# Minibinder variants against a bacterial four helix bundle protein

Target, a bacterial four helix bundle protein: MAIMTHKSLKVWQNAIRFVVDIYRITQSFSDEEKYGITSQMCRAAVSIPSNIAEGYGRLYEKEIIRFLYIALGSASELETLLIVSSELKFIDELKFDELKDKNIEIIKMLSGLIRSIDNKNDSKDKEIL

Starting binder: SLLEALKKSLKILEDKVPVDEEITKEAKKEAAKIDDVESLLELMINWSKKMIEKLEELEEEEQ

All structures and outcomes here are computed rather than measured, so real binding may differ.

## 1. Leu2Phe

Binder Leu2, in helix 1, rests against target Val46 and becomes phenylalanine. Predicted affinity after Leu2Phe is about unchanged. The ring also reaches target Val19, Tyr23 and Cys42, but extra contact at this end of the helix seems to count for little. The starting design remains the current lead.

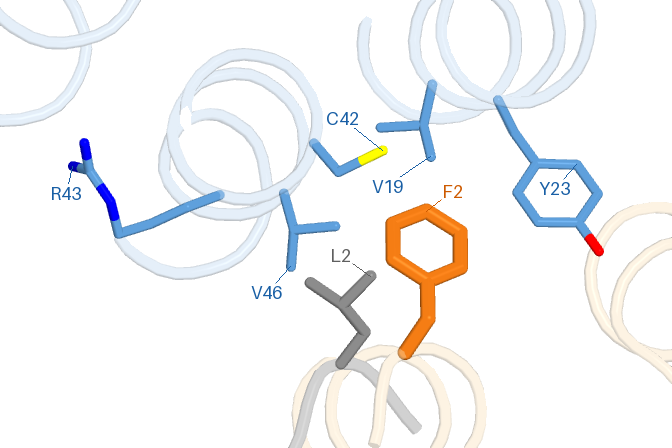
Leu2Phe near target Val19, Tyr23, Cys42 and Val46, with the old side chain gray, the new one orange and target residues blue. These views use one predicted model apiece and draw its polar contacts as dashes; a bond that most other predictions lack is treated as absent in the text.

## 2. Leu55Glu

Binder Leu55, in helix 3, lies against target His6 and becomes glutamate. The computed effect on binding is unfavorable, and the mutation is dropped. Glu55 meets target Thr5 and hydrogen bonds to the His6 backbone, while binder Glu59 loses its bond to His6. A charged group probably replaces the nonpolar contact poorly.

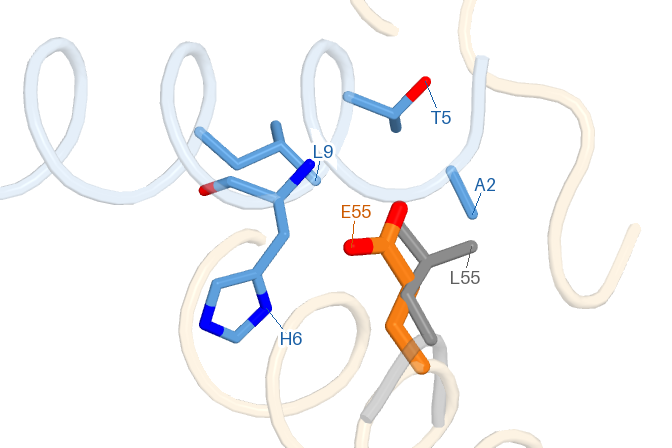
Leu55Glu beside target Thr5, His6 and Leu9.

## 3. Met44Gly and Ile52Leu

In binder helix 3, Met44 contacts target Trp12 and Ile16, and Ile52 contacts target Leu9, Lys10 and Gln13. Modelled binding with Met44Gly and Ile52Leu worsens, so neither is kept. Gly44 only grazes Trp12, and Leu52 trades Gln13 for target His6. Glycine may leave a hollow and loosen the helix, though either mutation could be responsible.

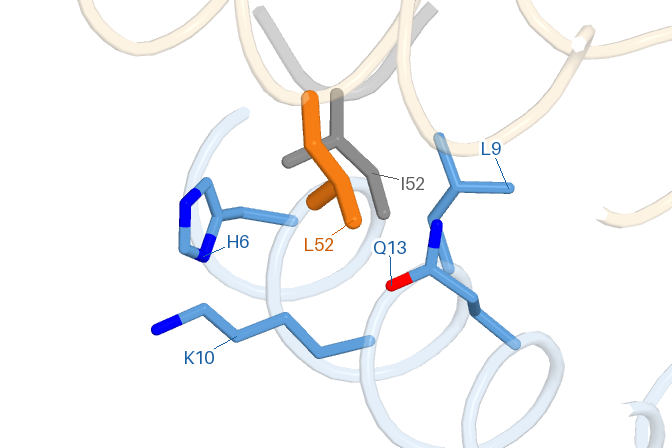
Ile52Leu among target His6, Leu9, Lys10 and Gln13.

## 4. Val17Leu and Glu59His

The binder's loop residue Val17 touches target Tyr56, and its helix 3 residue Glu59 hydrogen bonds to target His6. Given Val17Leu and Glu59His, predicted binding rises, and this variant becomes the current lead. Leu17 keeps Tyr56 and adds target Thr5 and Leu9, while His59 has no lasting contact. Leucine's longer reach may help, but its effect is not isolated.

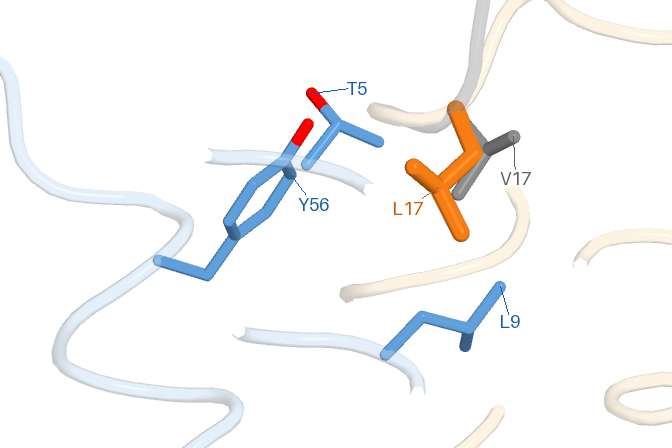
Val17Leu with target Thr5, Leu9 and Tyr56.

## 5. Leu6Lys

Binder Leu6, in helix 1, sits against target Val46. Leu6Lys is expected to weaken binding greatly and is discarded. The variant cannot be placed reliably on the target, so its contacts are unknown. Putting a charge into a nonpolar contact is the likely cost.

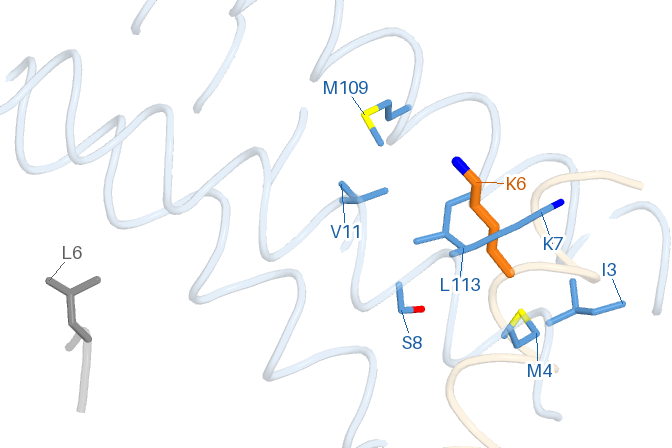
Leu6Lys overlaid on the earlier design's pose, with target Ile3, Met4, Lys7, Ser8 and Val11 among the residues drawn.

## 6. Lys8Tyr and Ser9Phe

In binder helix 1, Lys8 forms a salt bridge with target Glu54, and Ser9 hydrogen bonds to target Trp12 and the Pro49 backbone. Set against the current lead, the Lys8Tyr and Ser9Phe variant is far inferior in predicted binding and is dropped. No dependable binding geometry emerges. Two bulky rings plausibly remove those polar links and crowd the interface.

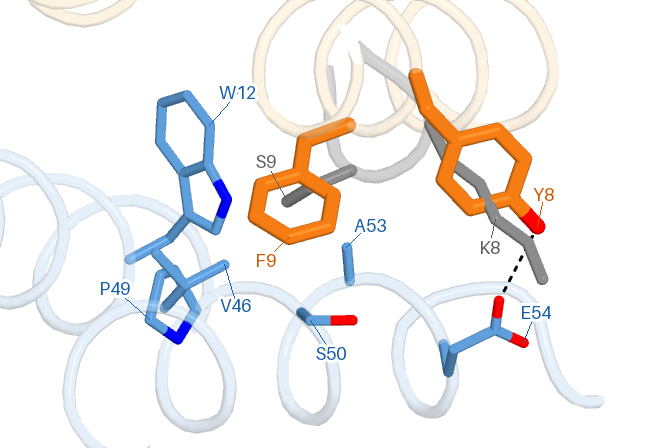
Lys8Tyr and Ser9Phe with target Trp12, Pro49 and Glu54.

## 7. Glu38Asp and Met44Ala

In binder helix 3, Glu38 brushes target Arg24, while Met44 lies against target Trp12 and Ile16. Computed affinity after Glu38Asp and Met44Ala is sharply reduced, and both are discarded. Asp38 gains a salt bridge to Arg24, but Ala44 scarcely reaches either of methionine's partners. As in trial 3, lost nonpolar bulk at position 44 is a likely cause, though not one tested alone.

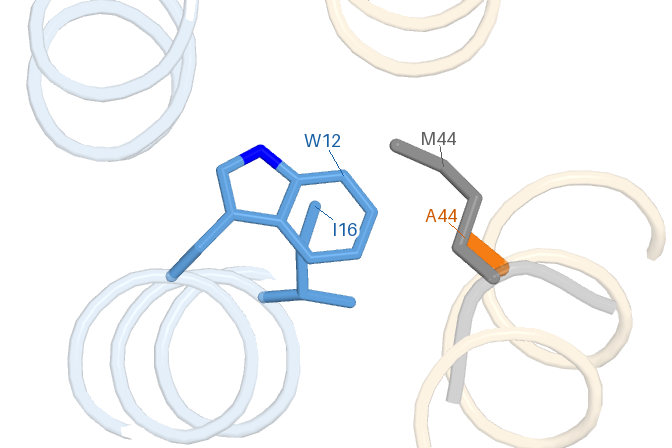
Met44Ala opposite target Trp12 and Ile16.

## 8. Leu2Pro and Lys49Asp

In the current lead, binder Leu2 touches target Cys42 and Val46, and binder Lys49, in helix 3, just reaches target Gln13. The predicted effect of Leu2Pro with Lys49Asp is favorable for binding, and both carry forward.

Asp49 hydrogen bonds to Gln13 and forms a salt bridge with target Arg17, while Pro2 only skims target Tyr23 and Val46. Binder Glu38 gains a hydrogen bond to target Gln27, and binder Leu41 now meets target Ile16. Swapping a positive charge for a negative one beside Arg17 plausibly helps, and proline is often tolerated at the start of a helix, but the gain belongs to the pair.

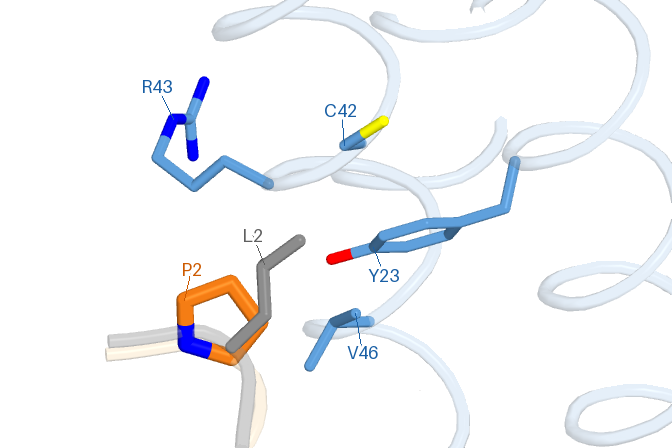
Leu2Pro near target Tyr23, Cys42 and Val46.

## 9. Leu13Ile and Met51Arg

Binder Leu13, in helix 1, contacts target Trp12 and Ala53, and binder Met51, in helix 3, grazes target Leu9. Modelled binding with Leu13Ile and Met51Arg worsens greatly, so neither is kept. Both new residues keep the same partners, and the contacts do not explain the loss.

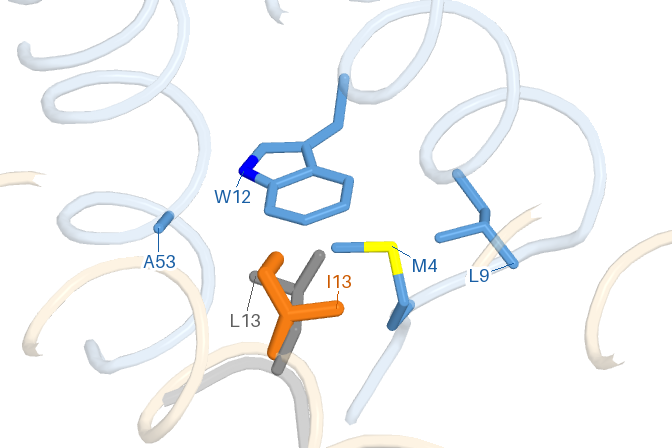
Leu13Ile among target Met4, Leu9, Trp12 and Ala53.

## 10. Lys16Glu and Ile52Tyr

Binder Lys16, in helix 1, lies along target Tyr56 and Gly57, and binder Ile52 meets target Leu9, Lys10 and Gln13. Given Lys16Glu and Ile52Tyr, predicted binding drops, and the current lead stands. Glu16 keeps lysine's partners, but Tyr52 loses Gln13. The backbone hydrogen bond from binder Ile45 to Gln13 also goes, as does the salt bridge from binder Glu56 to Lys10. The large ring may disturb how helix 3 sits, although the charge reversal could contribute.

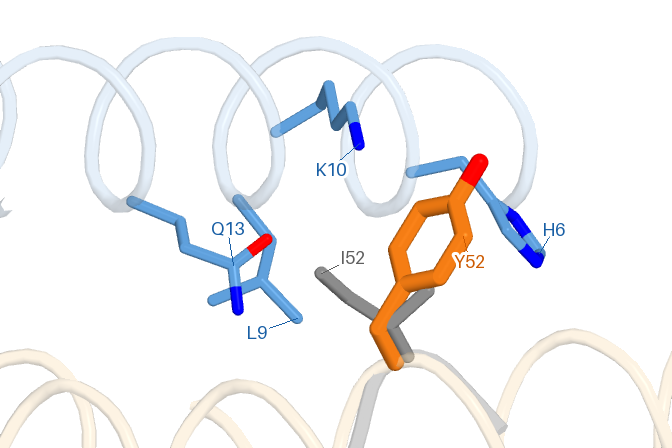
Ile52Tyr beside target Leu9, Lys10 and Gln13.

## 11. Asp36Asn

Binder Asp36 lies in a loop and has no persistent contact with the target. Asp36Asn is expected to leave binding about as it is, and is not adopted. Asn36 also stays clear of the target, which probably explains why its charge matters little.

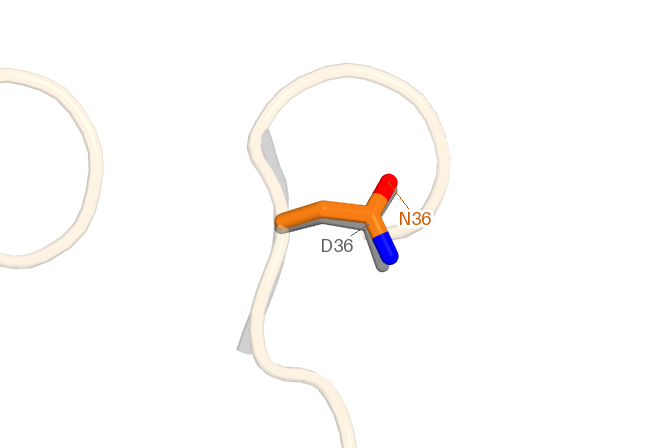
Asp36Asn, with no target residue near enough to draw.

## 12. Pro2His and Ile45Leu

Binder Pro2 skims target Tyr23 and Val46. Binder Ile45, in helix 3, contacts target Ile16 and Arg17, and its backbone hydrogen bonds to target Gln13. The Pro2His and Ile45Leu variant is nearly indistinguishable from the current lead in computed binding and is not kept. His2 hydrogen bonds to Tyr23 and touches target Cys42 and Val46, while Leu45 keeps Ile16 and Arg17 but loses the backbone bond. Both changes may be minor, or they may cancel.

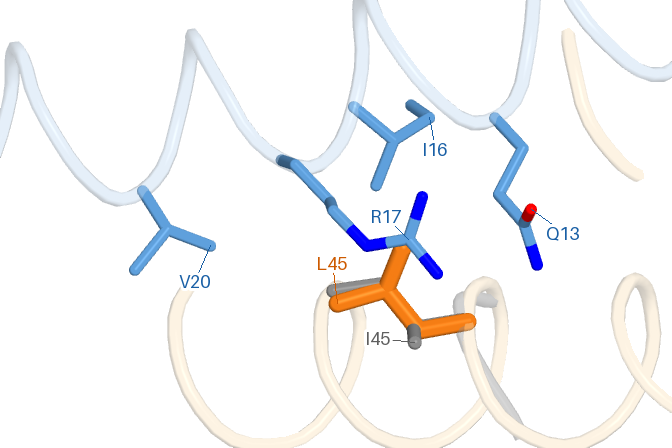
Ile45Leu with target Gln13, Ile16 and Arg17.

## 13. Leu13Val

Binder Leu13, against target Trp12 and Ala53, becomes valine. Predicted affinity after Leu13Val is improved, making this the current lead. Val13 keeps both partners and adds target Met4, which binder Lys16 now touches too, while binder Ile12 loses target Glu54. The smaller side chain may let the target's N-terminal loop settle closer. Since valine is branched like isoleucine, this casts some suspicion on Met51Arg in trial 9.

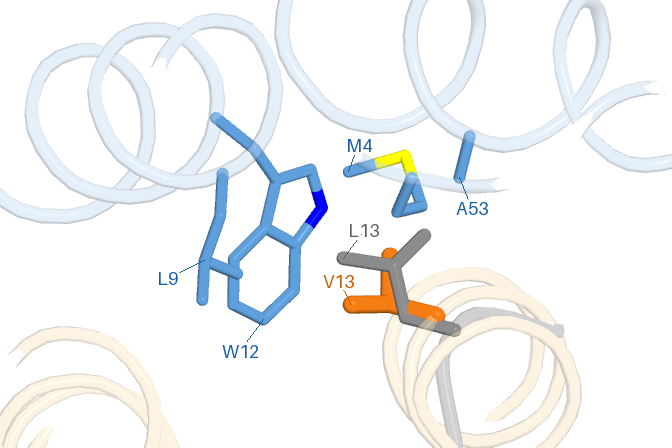
Leu13Val among target Met4, Trp12 and Ala53.

## 14. Lys16Val

Binder Lys16, now against target Met4, Tyr56 and Gly57, becomes valine. The modelled effect on binding is roughly neutral, and lysine stays. Val16 retains Met4 and Tyr56, suggesting that this site uses lysine's carbon chain more than its charge.

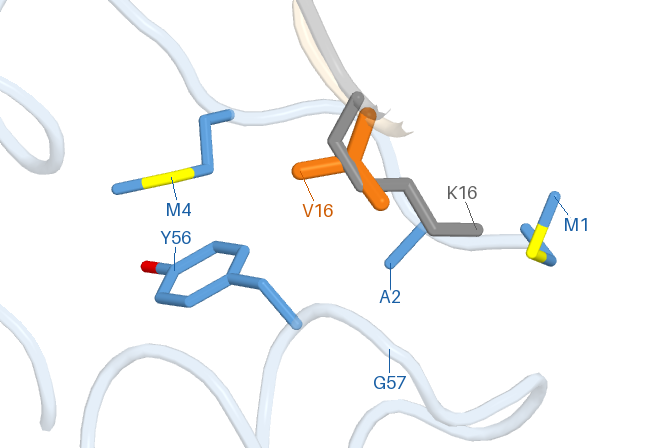
Lys16Val near target Met4, Tyr56 and Gly57.

## 15. Val37Phe and Ile45Ser

In binder helix 3, Val37 touches target Tyr23, and Ile45 engages target Gln13, Ile16 and Arg17. Predicted binding with Val37Phe and Ile45Ser worsens markedly, and both are dropped. Phe37 adds target Val19 and Val46, but Ser45 offers only a hydrogen bond to Arg17, and binder Leu41 also loses Ile16. Uncovering Ile16, crowding by the ring, or both could be responsible.

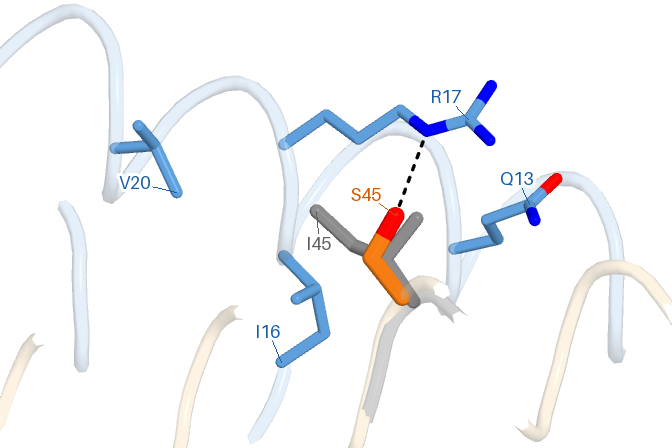
Ile45Ser opposite target Gln13, Ile16 and Arg17.

## 16. Lys16Met and Leu17Val

Binder Lys16 contacts target Met4, Tyr56 and Gly57, and binder Leu17 now contacts target Met4 and Leu9. Given Lys16Met and Leu17Val, computed binding stays about level, and the current lead is retained. Met16 loses Gly57 but adds target Met1, Ala2 and a hydrogen bond between its backbone and that of Met4. Val17 keeps only Leu9. Gains and losses along this target loop may offset each other.

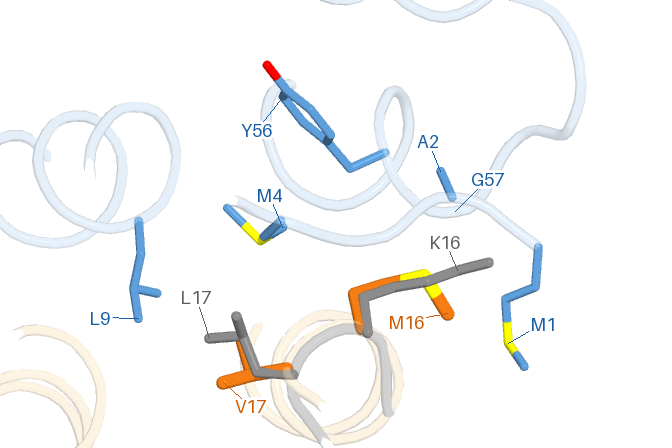
Lys16Met and Leu17Val with target Met1, Ala2, Met4, Leu9 and Tyr56.

## 17. Leu6Phe and Val37Phe

Binder Leu6 and Val37 rest against target Val46 and Tyr23, respectively. Leu6Phe with Val37Phe is predicted to weaken binding severely, so neither is kept. Phe6 adds target Ile16, Val19 and Pro49, and Phe37 also reaches Val19. However, binder Leu41 loses Ile16 and Val19, and binder Ser9 loses its bond to the Pro49 backbone. The rings appear to displace neighbors that already fit.

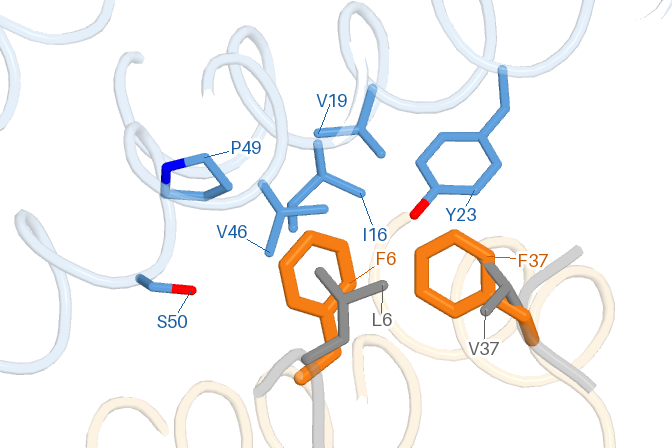
Leu6Phe and Val37Phe among target Ile16, Val19, Tyr23, Val46 and Pro49.

## 18. Ser9Phe and Ile52Gln

Binder Ser9 hydrogen bonds to target Trp12 and the Pro49 backbone, and binder Ile52 contacts target Leu9, Lys10 and Gln13. Against the current lead, the Ser9Phe and Ile52Gln variant is far inferior in modelled binding and is discarded.

Phe9 meets target Ile16, Val46, Pro49 and Ser50, and Gln52 hydrogen bonds to target Gln13 and Arg17. The binder shifts, separating its Leu6, Lys8 and Ile12 from target Val46, Glu54 and Ala53, respectively. Too much bulk at position 9 would also fit trial 6, though neither trial isolates it.

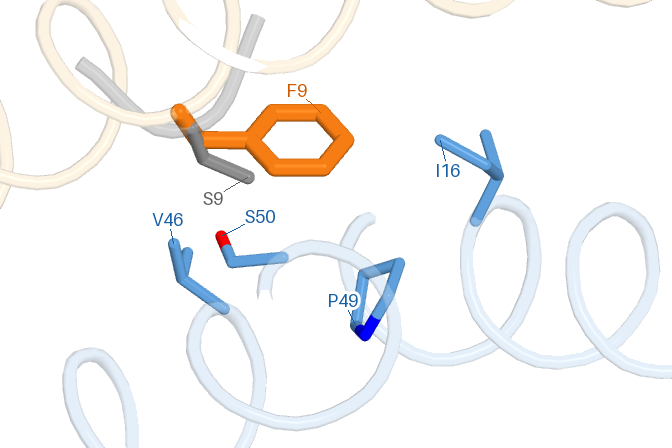
Ser9Phe near target Ile16, Val46, Pro49 and Ser50, with the old binder overlaid on the new pose.

## The resulting design

The best design overall is the trial 13 variant, which carries Leu2Pro, Leu13Val, Val17Leu, Lys49Asp and Glu59His. It is predicted to bind far better than the starting binder, and its interface is modelled with confidence.

Final binder: SPLEALKKSLKIVEDKLPVDEEITKEAKKEAAKIDDVESLLELMINWSDKMIEKLEELHEEEQ

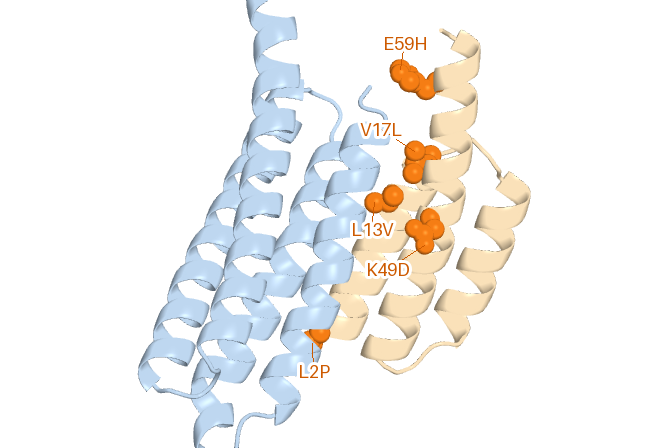
The final complex, with the target pale blue, the binder pale orange and side chains that differ from the start shown as orange spheres.

## What the predictions favor

The predictions favor medium-sized nonpolar side chains along binder helices 1 and 3. Binder Leu6, Val37, Leu41, Met44 and Ile45 cover target Trp12, Ile16, Val19, Val20, Tyr23 and Val46, while binder Ile52 and Leu55 cover target His6, Leu9 and Lys10. At binder position 13, valine is preferred to leucine, the only gain traced to a single mutation.

Polar contacts complete the favored interface. The binder's small Ser9 bonds to target Trp12 and Pro49, and its Ser48 to target Gln13. Binder Lys8, Asp49 and Glu56 pair with the opposite charges of target Glu54, Arg17 and Lys10, respectively. Binder positions 2, 16 and 36 tolerate some variation.

The predictions disfavor lysine at binder position 6 and glutamate at 55. On the weaker evidence of paired mutations, they also argue against aromatic rings at 6, 9 and 37, shrinking Met44 or Ile45, arginine at 51, and replacing Ile52. Added contacts alone do not ensure better predicted binding, especially when a larger side chain costs its neighbors theirs.